# Binding late transcription activator C with a minibinder, mutation by mutation

The target, late transcription activator C: MQHDLFEHDPAIRQLIGHIDNIPAPELESRWPRSVVDLIDVLENELKRQNVSNPRELARKQAVALSCFLGGRQFYIPCGDTILTALRDDLLYCQFNGRNMEELRRQYRLSQPQIYQIIARQRKLHTRRHQPDLFSPETPK

The starting 76-residue minibinder: SAEWGRRMSKKEREEALKLLQQQYGLLAALLGFFKRQLRKTPKGDGEERAMLRSHMRKVRQLMRKAQRMMRALRAA

In silico complex, binder last:
């Protein structure tokens, strides 16, 4: 199928396509419990269908459903919480020090807002590659 | 009827049918999820219950749309 049942905005499709670039525990920890509950339900159905990588697909479907059903009419907040986590990570990956004006126009954000996002995302990306020095499994 | 399906190769139609079948199963699971949430929601919370029923209506509409698309692909 060249397009799904939800027919989302191209920007939303780009965000949905970015989901696999974010570590699953990090992404799901930023989402409300109701989103994670929905992902669990969808994952179980995809397992029943013998689909490979069922949770990866379930996350994408949960985001698509959240955007389609709209925020206030569904337990899962549409756009603000889910899309913001995806938007911020994608923006960080696109930033190269020379494209601030393009990012400002694309995301409709101010330069200070974009730098705040970059600072937060840099910390997250650093944690992805550094072990926790105070891990609970530390002996003693 | 099957106009958009006839513009697709046989392989493309088979892949689209598989995807629609998967999505139909996901919608059925979602409908079950909303039914369970409705049962858990106190009858005094009329806004929450109305919202859940509205979502269930939208899911049923999507399920019917998926069935129509699958029938069109099978007829092509």
């Amino acid at each position: 199928m060249q397009h799904d049942l939800f027919e989302h905005d191209p920007a939303i499709r780009q965000l949905i396509g970015h989901i696999d670039n974010i570590p699953a525990p990090e992404l799901e920890s930023r989402w409300p419990r109701s989103v994670v509950d929905l992902i669990d339900v969808l994952e179980n159905e995809l397992k029943r269908q013998n689909v490979s990588n069922p949770r990866e697909l379930a996350r994408k479907q949960a985001v698509a459903l959240s955007c389609f059903l709209g925020g206030r009419q569904f337990y899962i907040p549409c756009g603000d919480t889910i899309l913001t986590a995806l938007r911020d990570d994608l923006l960080y990956c696109q930033f190269n020090g020379r494209n601030m004006e393009e990012l400002r126009r694309q995301y409709r954000l101010s330069q200070p807002q974009i730098y705040q996002i970059i600072a937060r995302q840099r910390k997250l990306h650093t944690r992805r590659h550094q072990p926790d020095l105070f891990s609970p499994e530390t002996p003693k | 009827s099957a106009e958009w399906g006839r513009r697709m190769s046989k392989k493309e139609r088979e892949e689209a049918l598989k995807l629609l079948q998967q999505q139909y199963g996901l919608l059925a699971a979602l409908l079950g999820f909303f039914k369970r949430q409705l049962r858990k929601t106190p009858k005094g919370d009329g806004e929450e219950r109305a919202m859940l029923r509205s979502h269930m209506r939208k899911v049923r509409q999507l399920m019917r749309k998926a069935q129509r698309m699958m029938r069109a692909l099978r007829a092509a």

The site combines a largely hydrophobic helical surface of the target, including Leu38, Leu42, Leu46, Leu65 and Leu69, with its N-terminal loop around Leu5 and Phe6. The binder meets it with helices 2 and 3, and all mutations are in the binder. Every structure and binding effect here is computed, not measured.

## 1. Leucine 26 to proline

Binder Leu26, in helix 2, rests against the target's Leu42, Glu45, Leu46 and Gln61. Modelling proline here suggests far poorer binding. No reliable complex emerges, probably because proline lacks the backbone NH needed in mid-helix.

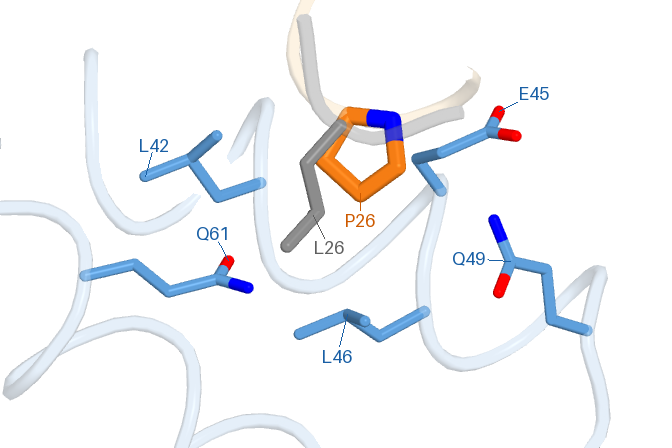
Leucine 26 (gray) to proline (orange), with target Leu42, Glu45, Leu46, Gln49 and Gln61 in blue. Dashes in these pictures mark polar contacts in a single prediction; the text counts only contacts that most of the models share.

## 2. Alanine 29 to isoleucine

One turn along, binder Ala29 touches target Glu45. The predicted effect of isoleucine on binding is strongly negative. The binder can no longer be placed with confidence, which suggests too little room for a branched side chain.

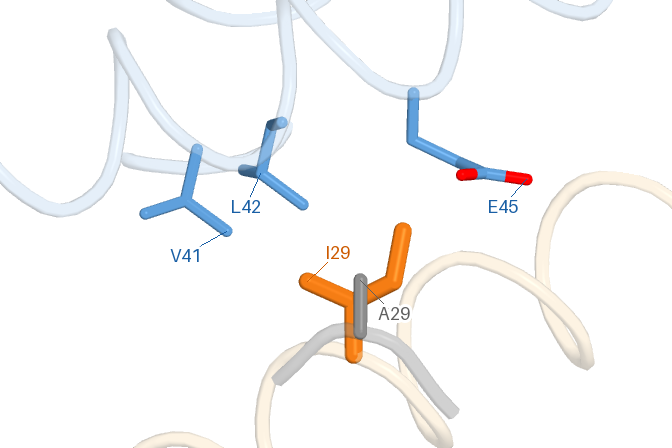
Alanine 29 to isoleucine, with target Val41, Leu42 and Glu45.

## 3. Serine 54 to asparagine

Binder Ser54, in helix 3, has no consistent contact with the target. The asparagine variant comes out as no predicted gain, no loss. Asparagine finds no partner either, likely explaining the tie, and serine stays.

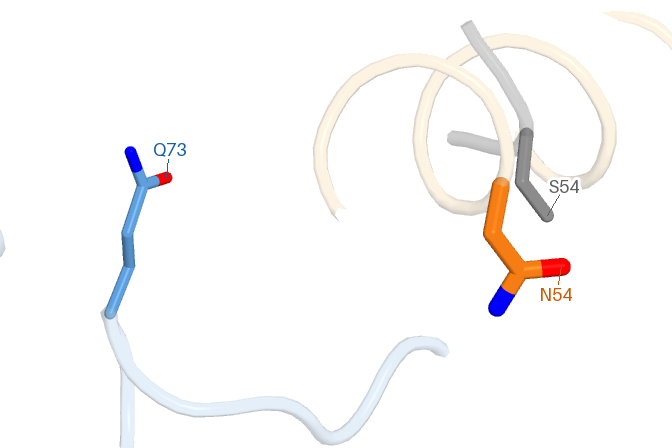
Serine 54 to asparagine, with target Gln73.

## 4. Leucine 26 to valine

This mutation shortens the side chain facing target Leu42, Glu45, Leu46 and Gln61. The variant is predicted to bind about as well as the best design so far. Valine keeps only the Leu46 and Gln61 contacts, while binder Gln22 also reaches target Leu46. A smaller aliphatic residue apparently suffices, but leucine stays.

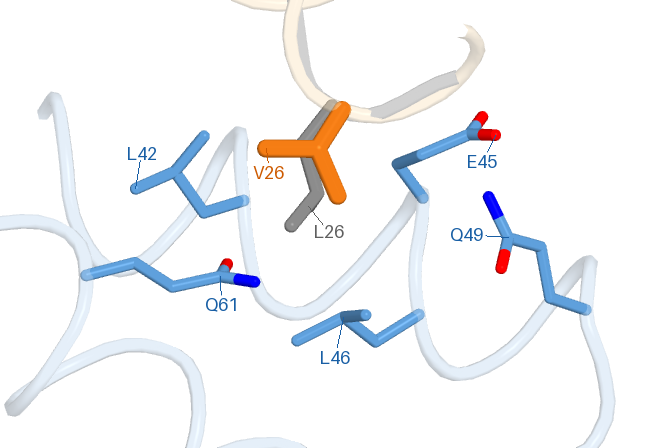
Leucine 26 to valine, with target Leu42, Glu45, Leu46, Gln49 and Gln61.

## 5. Leucine 26 to histidine

Histidine puts a polar ring where binder Leu26 meets target Leu42 and Leu46. Once this mutation is made, the modelled interaction is badly undermined. No dependable binding mode remains, plausibly because the ring suits these leucines in neither shape nor polarity.

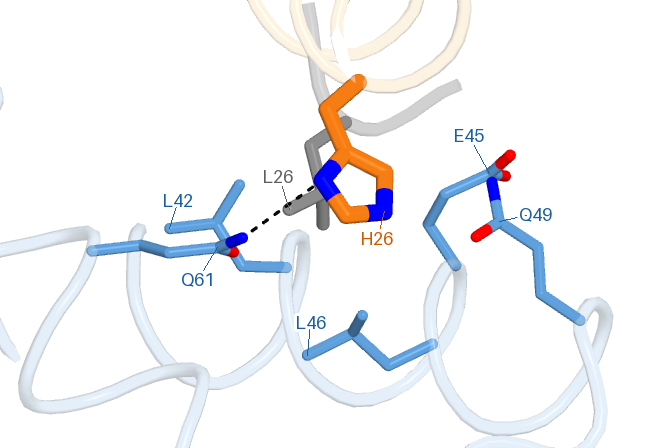
Leucine 26 to histidine, with target Leu42, Glu45, Leu46, Gln49 and Gln61.

## 6. Alanine 16 to glutamine

Binder Ala16, in helix 2, makes no lasting target contact. Modelling glutamine here suggests much better binding. Gln16 lies against target His3 and hydrogen-bonds to its backbone, and binder Gln22 gains contact with target Leu46. The longer, polar side chain may help tether the N-terminal loop. This becomes the best design so far.

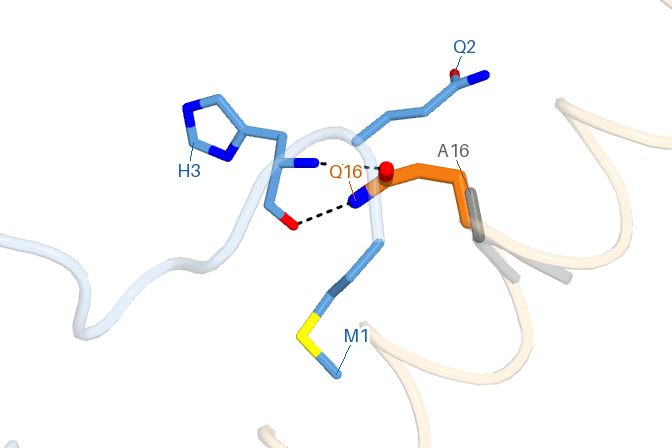
Alanine 16 to glutamine, with target Met1, Gln2 and His3.

## 7. Glycine 25 to arginine

Binder Gly25, in helix 2, only grazes target Glu45 and Gln49. The computed effect of arginine is strongly negative, leaving no convincing complex. Although Glu45 offers an opposite charge, the helices probably sit too close for so large a residue.

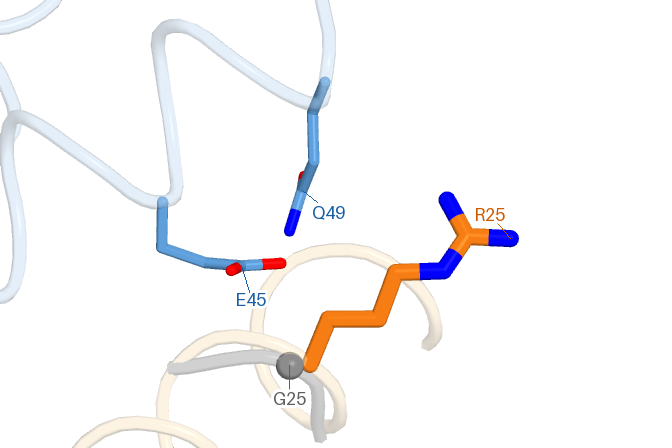
Glycine 25 to arginine, with target Glu45 and Gln49.

## 8. Glutamine 16 to phenylalanine

Binder Gln16 touches target His3 and hydrogen-bonds to its backbone. The phenylalanine variant is one to drop, predicted to bind far worse. The ring still touches His3, and binder Leu62 picks up target Phe6, but the hydrogen bond is gone. That bond seems to matter more than contact alone.

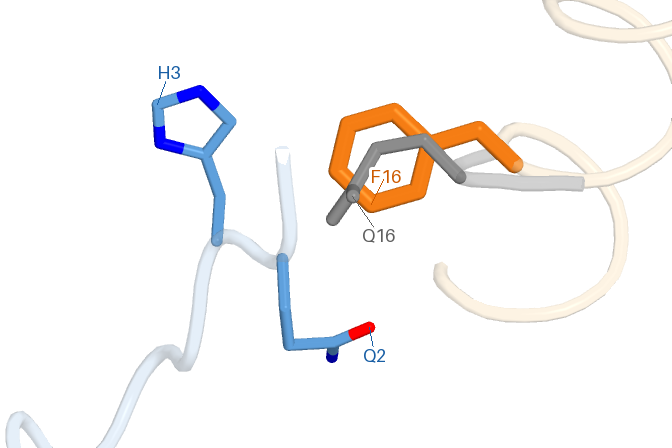
Glutamine 16 to phenylalanine, with target Gln2 and His3.

## 9. Lysine 65 to glutamine

Binder Lys65, in helix 3, leans on target Leu5. With glutamine, the design is expected to be a much weaker binder. The Leu5 contact survives, so packing does not explain the loss. The positive charge may matter beside the target's acidic N-terminal loop.

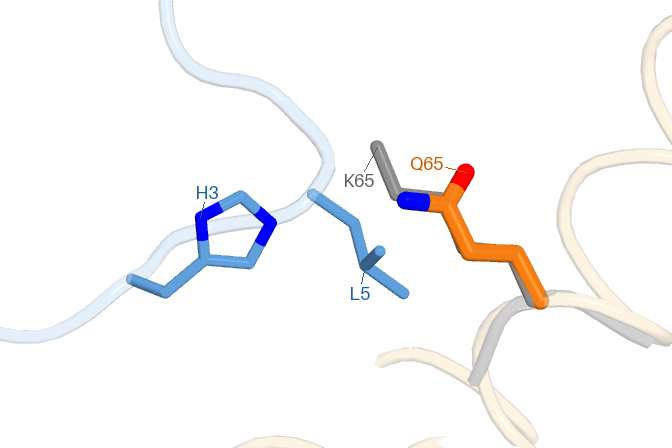
Lysine 65 to glutamine, with target His3 and Leu5.

## 10. Glutamine 23 to lysine

In the best design so far, helix 2's Gln23 hydrogen-bonds to target Asp4 and the Leu5 backbone, and touches Leu5 and Phe6. Once lysine replaces it, the predicted interaction is weakened. Only packing against Leu5 remains. An amide can both donate and accept hydrogen bonds, which probably suits this loop better than a donor alone.

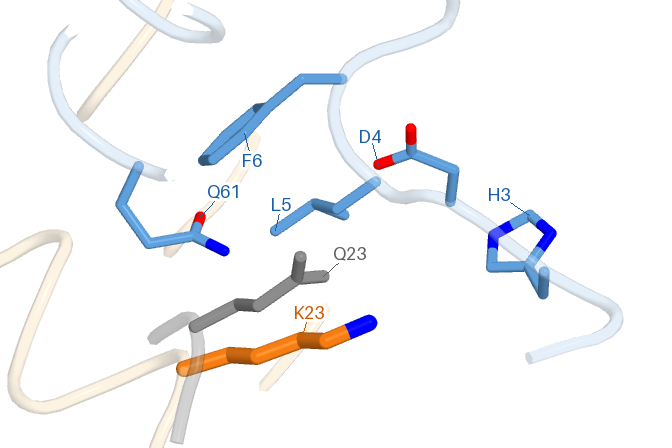
Glutamine 23 to lysine, with target His3, Asp4, Leu5, Phe6 and Gln61.

## 11. Glutamate 48 to phenylalanine

Binder Glu48, in helix 3, just brushes target Tyr75. Modelling phenylalanine here suggests far poorer binding. The ring finds no regular partner, while binder Leu62 gains contact with target Phe6. These contacts do not explain the loss.

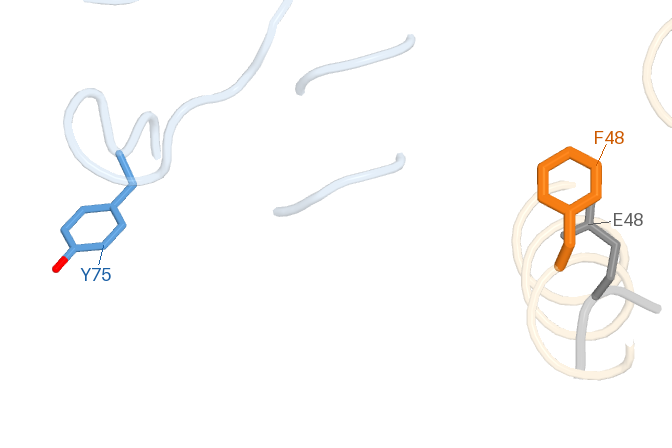
Glutamate 48 to phenylalanine, with target Tyr75.

## 12. Leucine 26 to arginine

Binder Leu26 still sits among target Leu42, Glu45, Leu46 and Gln61. The predicted effect of arginine is strongly negative. No trustworthy bound arrangement appears, likely because a long, charged side chain is costly to bury against leucines.

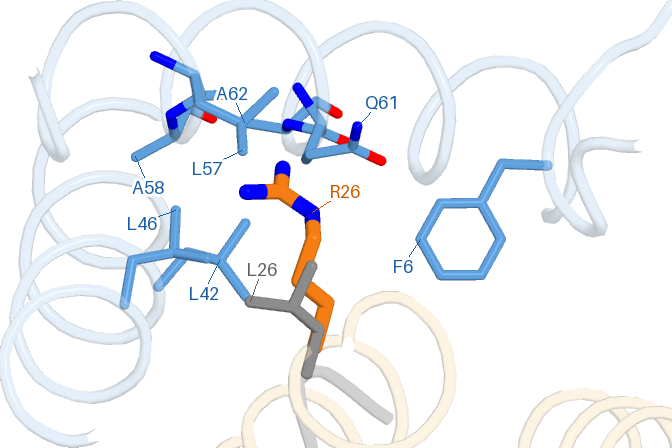
Leucine 26 to arginine, overlaid on the earlier design's pose, with target residues including Leu42, Leu46 and Gln61.

## 13. Leucine 30 to alanine

Binder Leu30, in helix 2, currently contacts target Leu65. The alanine variant is a keeper, predicted to bind better. Ala30 only skims target Leu38, Leu42 and Leu65, but contacts shift elsewhere. Target Phe6 trades binder Leu27 for binder Leu62, and binder Lys65 gains a salt bridge to target Glu7 and a hydrogen bond to the target's Leu5 backbone. Removing bulk may let helix 3 settle against the loop. Ala30 joins Gln16 in the best design so far.

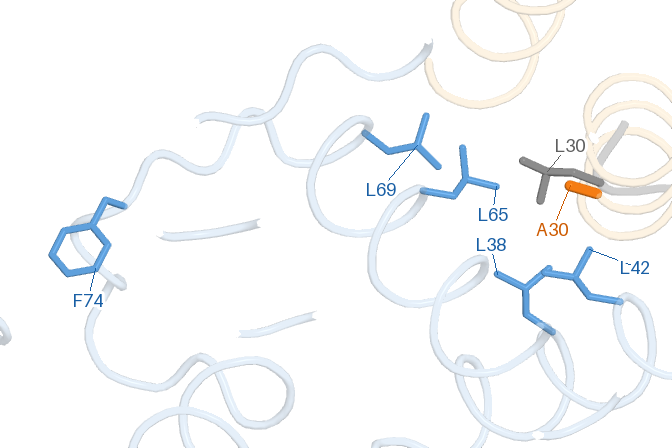
Leucine 30 to alanine, with target Leu38, Leu42, Leu65, Leu69 and Phe74.

## 14. Glycine 5 to alanine

Binder Gly5, in helix 1, has no persistent target contact. The alanine variant is predicted to be about equally effective. Alanine also lies away from the interface, presumably why little changes, and glycine is retained.

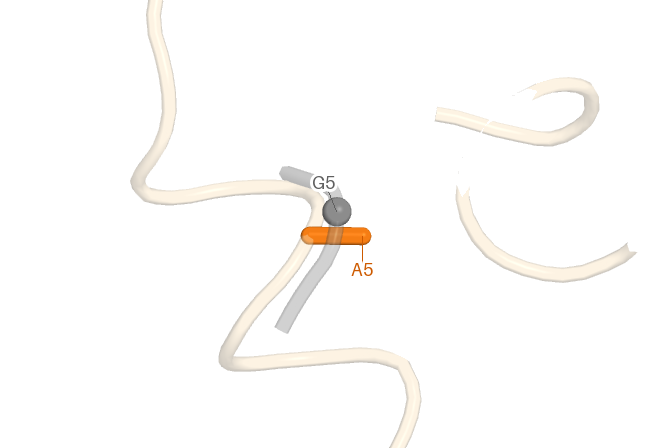
Glycine 5 to alanine, with no target residue near enough to draw.

## 15. Alanine 29 to arginine

Binder Ala29 still touches target Glu45. Once arginine is introduced, the computed interaction is severely undermined, and the binder's placement becomes uncertain. As with isoleucine, crowding is the likely cause, outweighing any attraction to Glu45.

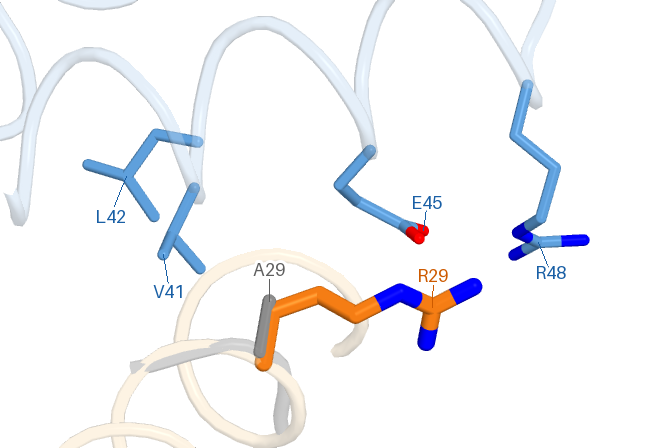
Alanine 29 to arginine, overlaid on the earlier design's pose, with target Val41, Leu42, Glu45 and Arg48.

## 16. Glutamine 22 to histidine

Binder Gln22, in helix 2, lies against target Leu46 and Gln49, and its backbone hydrogen-bonds to Gln49. Modelling histidine here suggests much poorer binding, with no well-defined complex. Histidine could make the same backbone bond, so the difficulty may be fitting a rigid ring in place of a flexible chain.

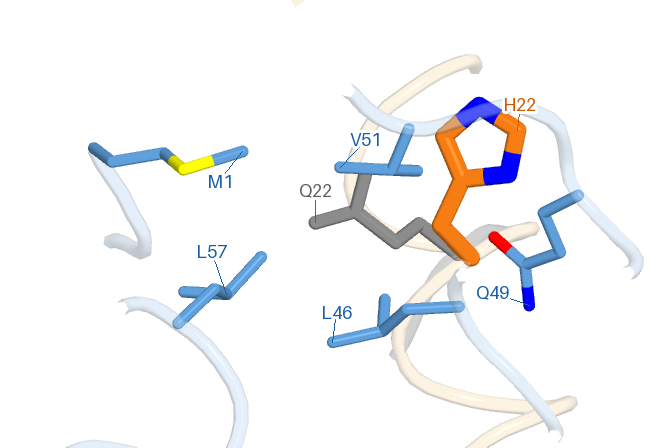
Glutamine 22 to histidine, overlaid on the earlier design's pose, with target residues including Leu46, Gln49 and Val51.

## 17. Lysine 65 to arginine

Binder Lys65 now touches target Leu5, hydrogen-bonds to its backbone and pairs with target Glu7. The predicted effect of arginine is roughly neutral. It keeps both Leu5 interactions without the salt bridge. Taken with the glutamine variant, this suggests that positive charge matters more than that particular pairing. Lysine stays.

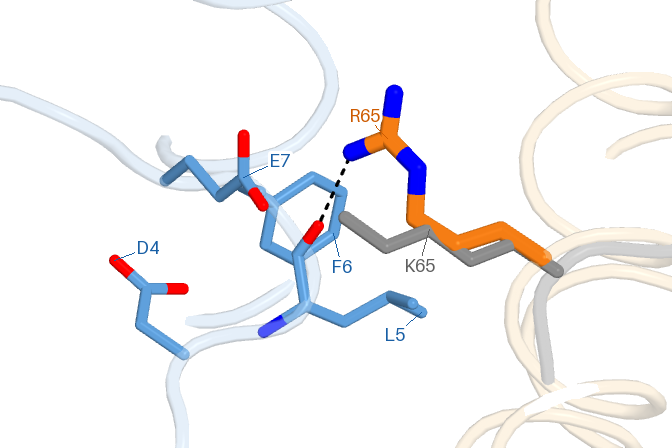
Lysine 65 to arginine, with target Asp4, Leu5, Phe6 and Glu7.

## What this target wants

The best design overall carries alanine 16 to glutamine and leucine 30 to alanine. It is predicted to bind far better than the start, with a confidently modelled interface.

Its sequence: SAEWGRRMSKKEREEQLKLLQQQYGLLAAALGFFKRQLRKTPKGDGEERAMLRSHMRKVRQLMRKAQRMMRALRAA

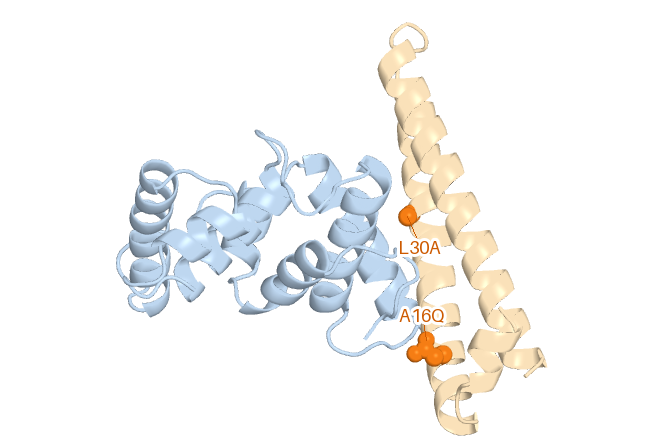
The final complex, with the target pale blue, the binder pale orange and the side chains that differ from the start as orange spheres.

On binder helix 2, the predictions favor an aliphatic residue at 26, leucine or valine, against the target's helical leucines, with small residues at 25, 29 and 30. They favor glutamine at 22, beside target Gln49, and at 16 and 23, near the N-terminal loop. The exact polar contacts are less certain: in the final model, binder Gln23 hydrogen-bonds to target Gln61, and Gln16 is not among the steady contacts.

On helix 3, they favor lysine or arginine at 65, beside target Leu5. Other binder residues contribute contacts but are untested: Phe33 meets target Asp37, Leu38 and Val41; Phe34, His55 and Lys58 surround target Leu69; Leu62 touches target Phe6 and Phe68; and Ala66 touches target Leu5.

The predictions argue against bulk at binder positions 25 and 29; proline, histidine or arginine at 26; histidine at 22; lysine at 23; phenylalanine at 16 or 48; and losing the charge at 65.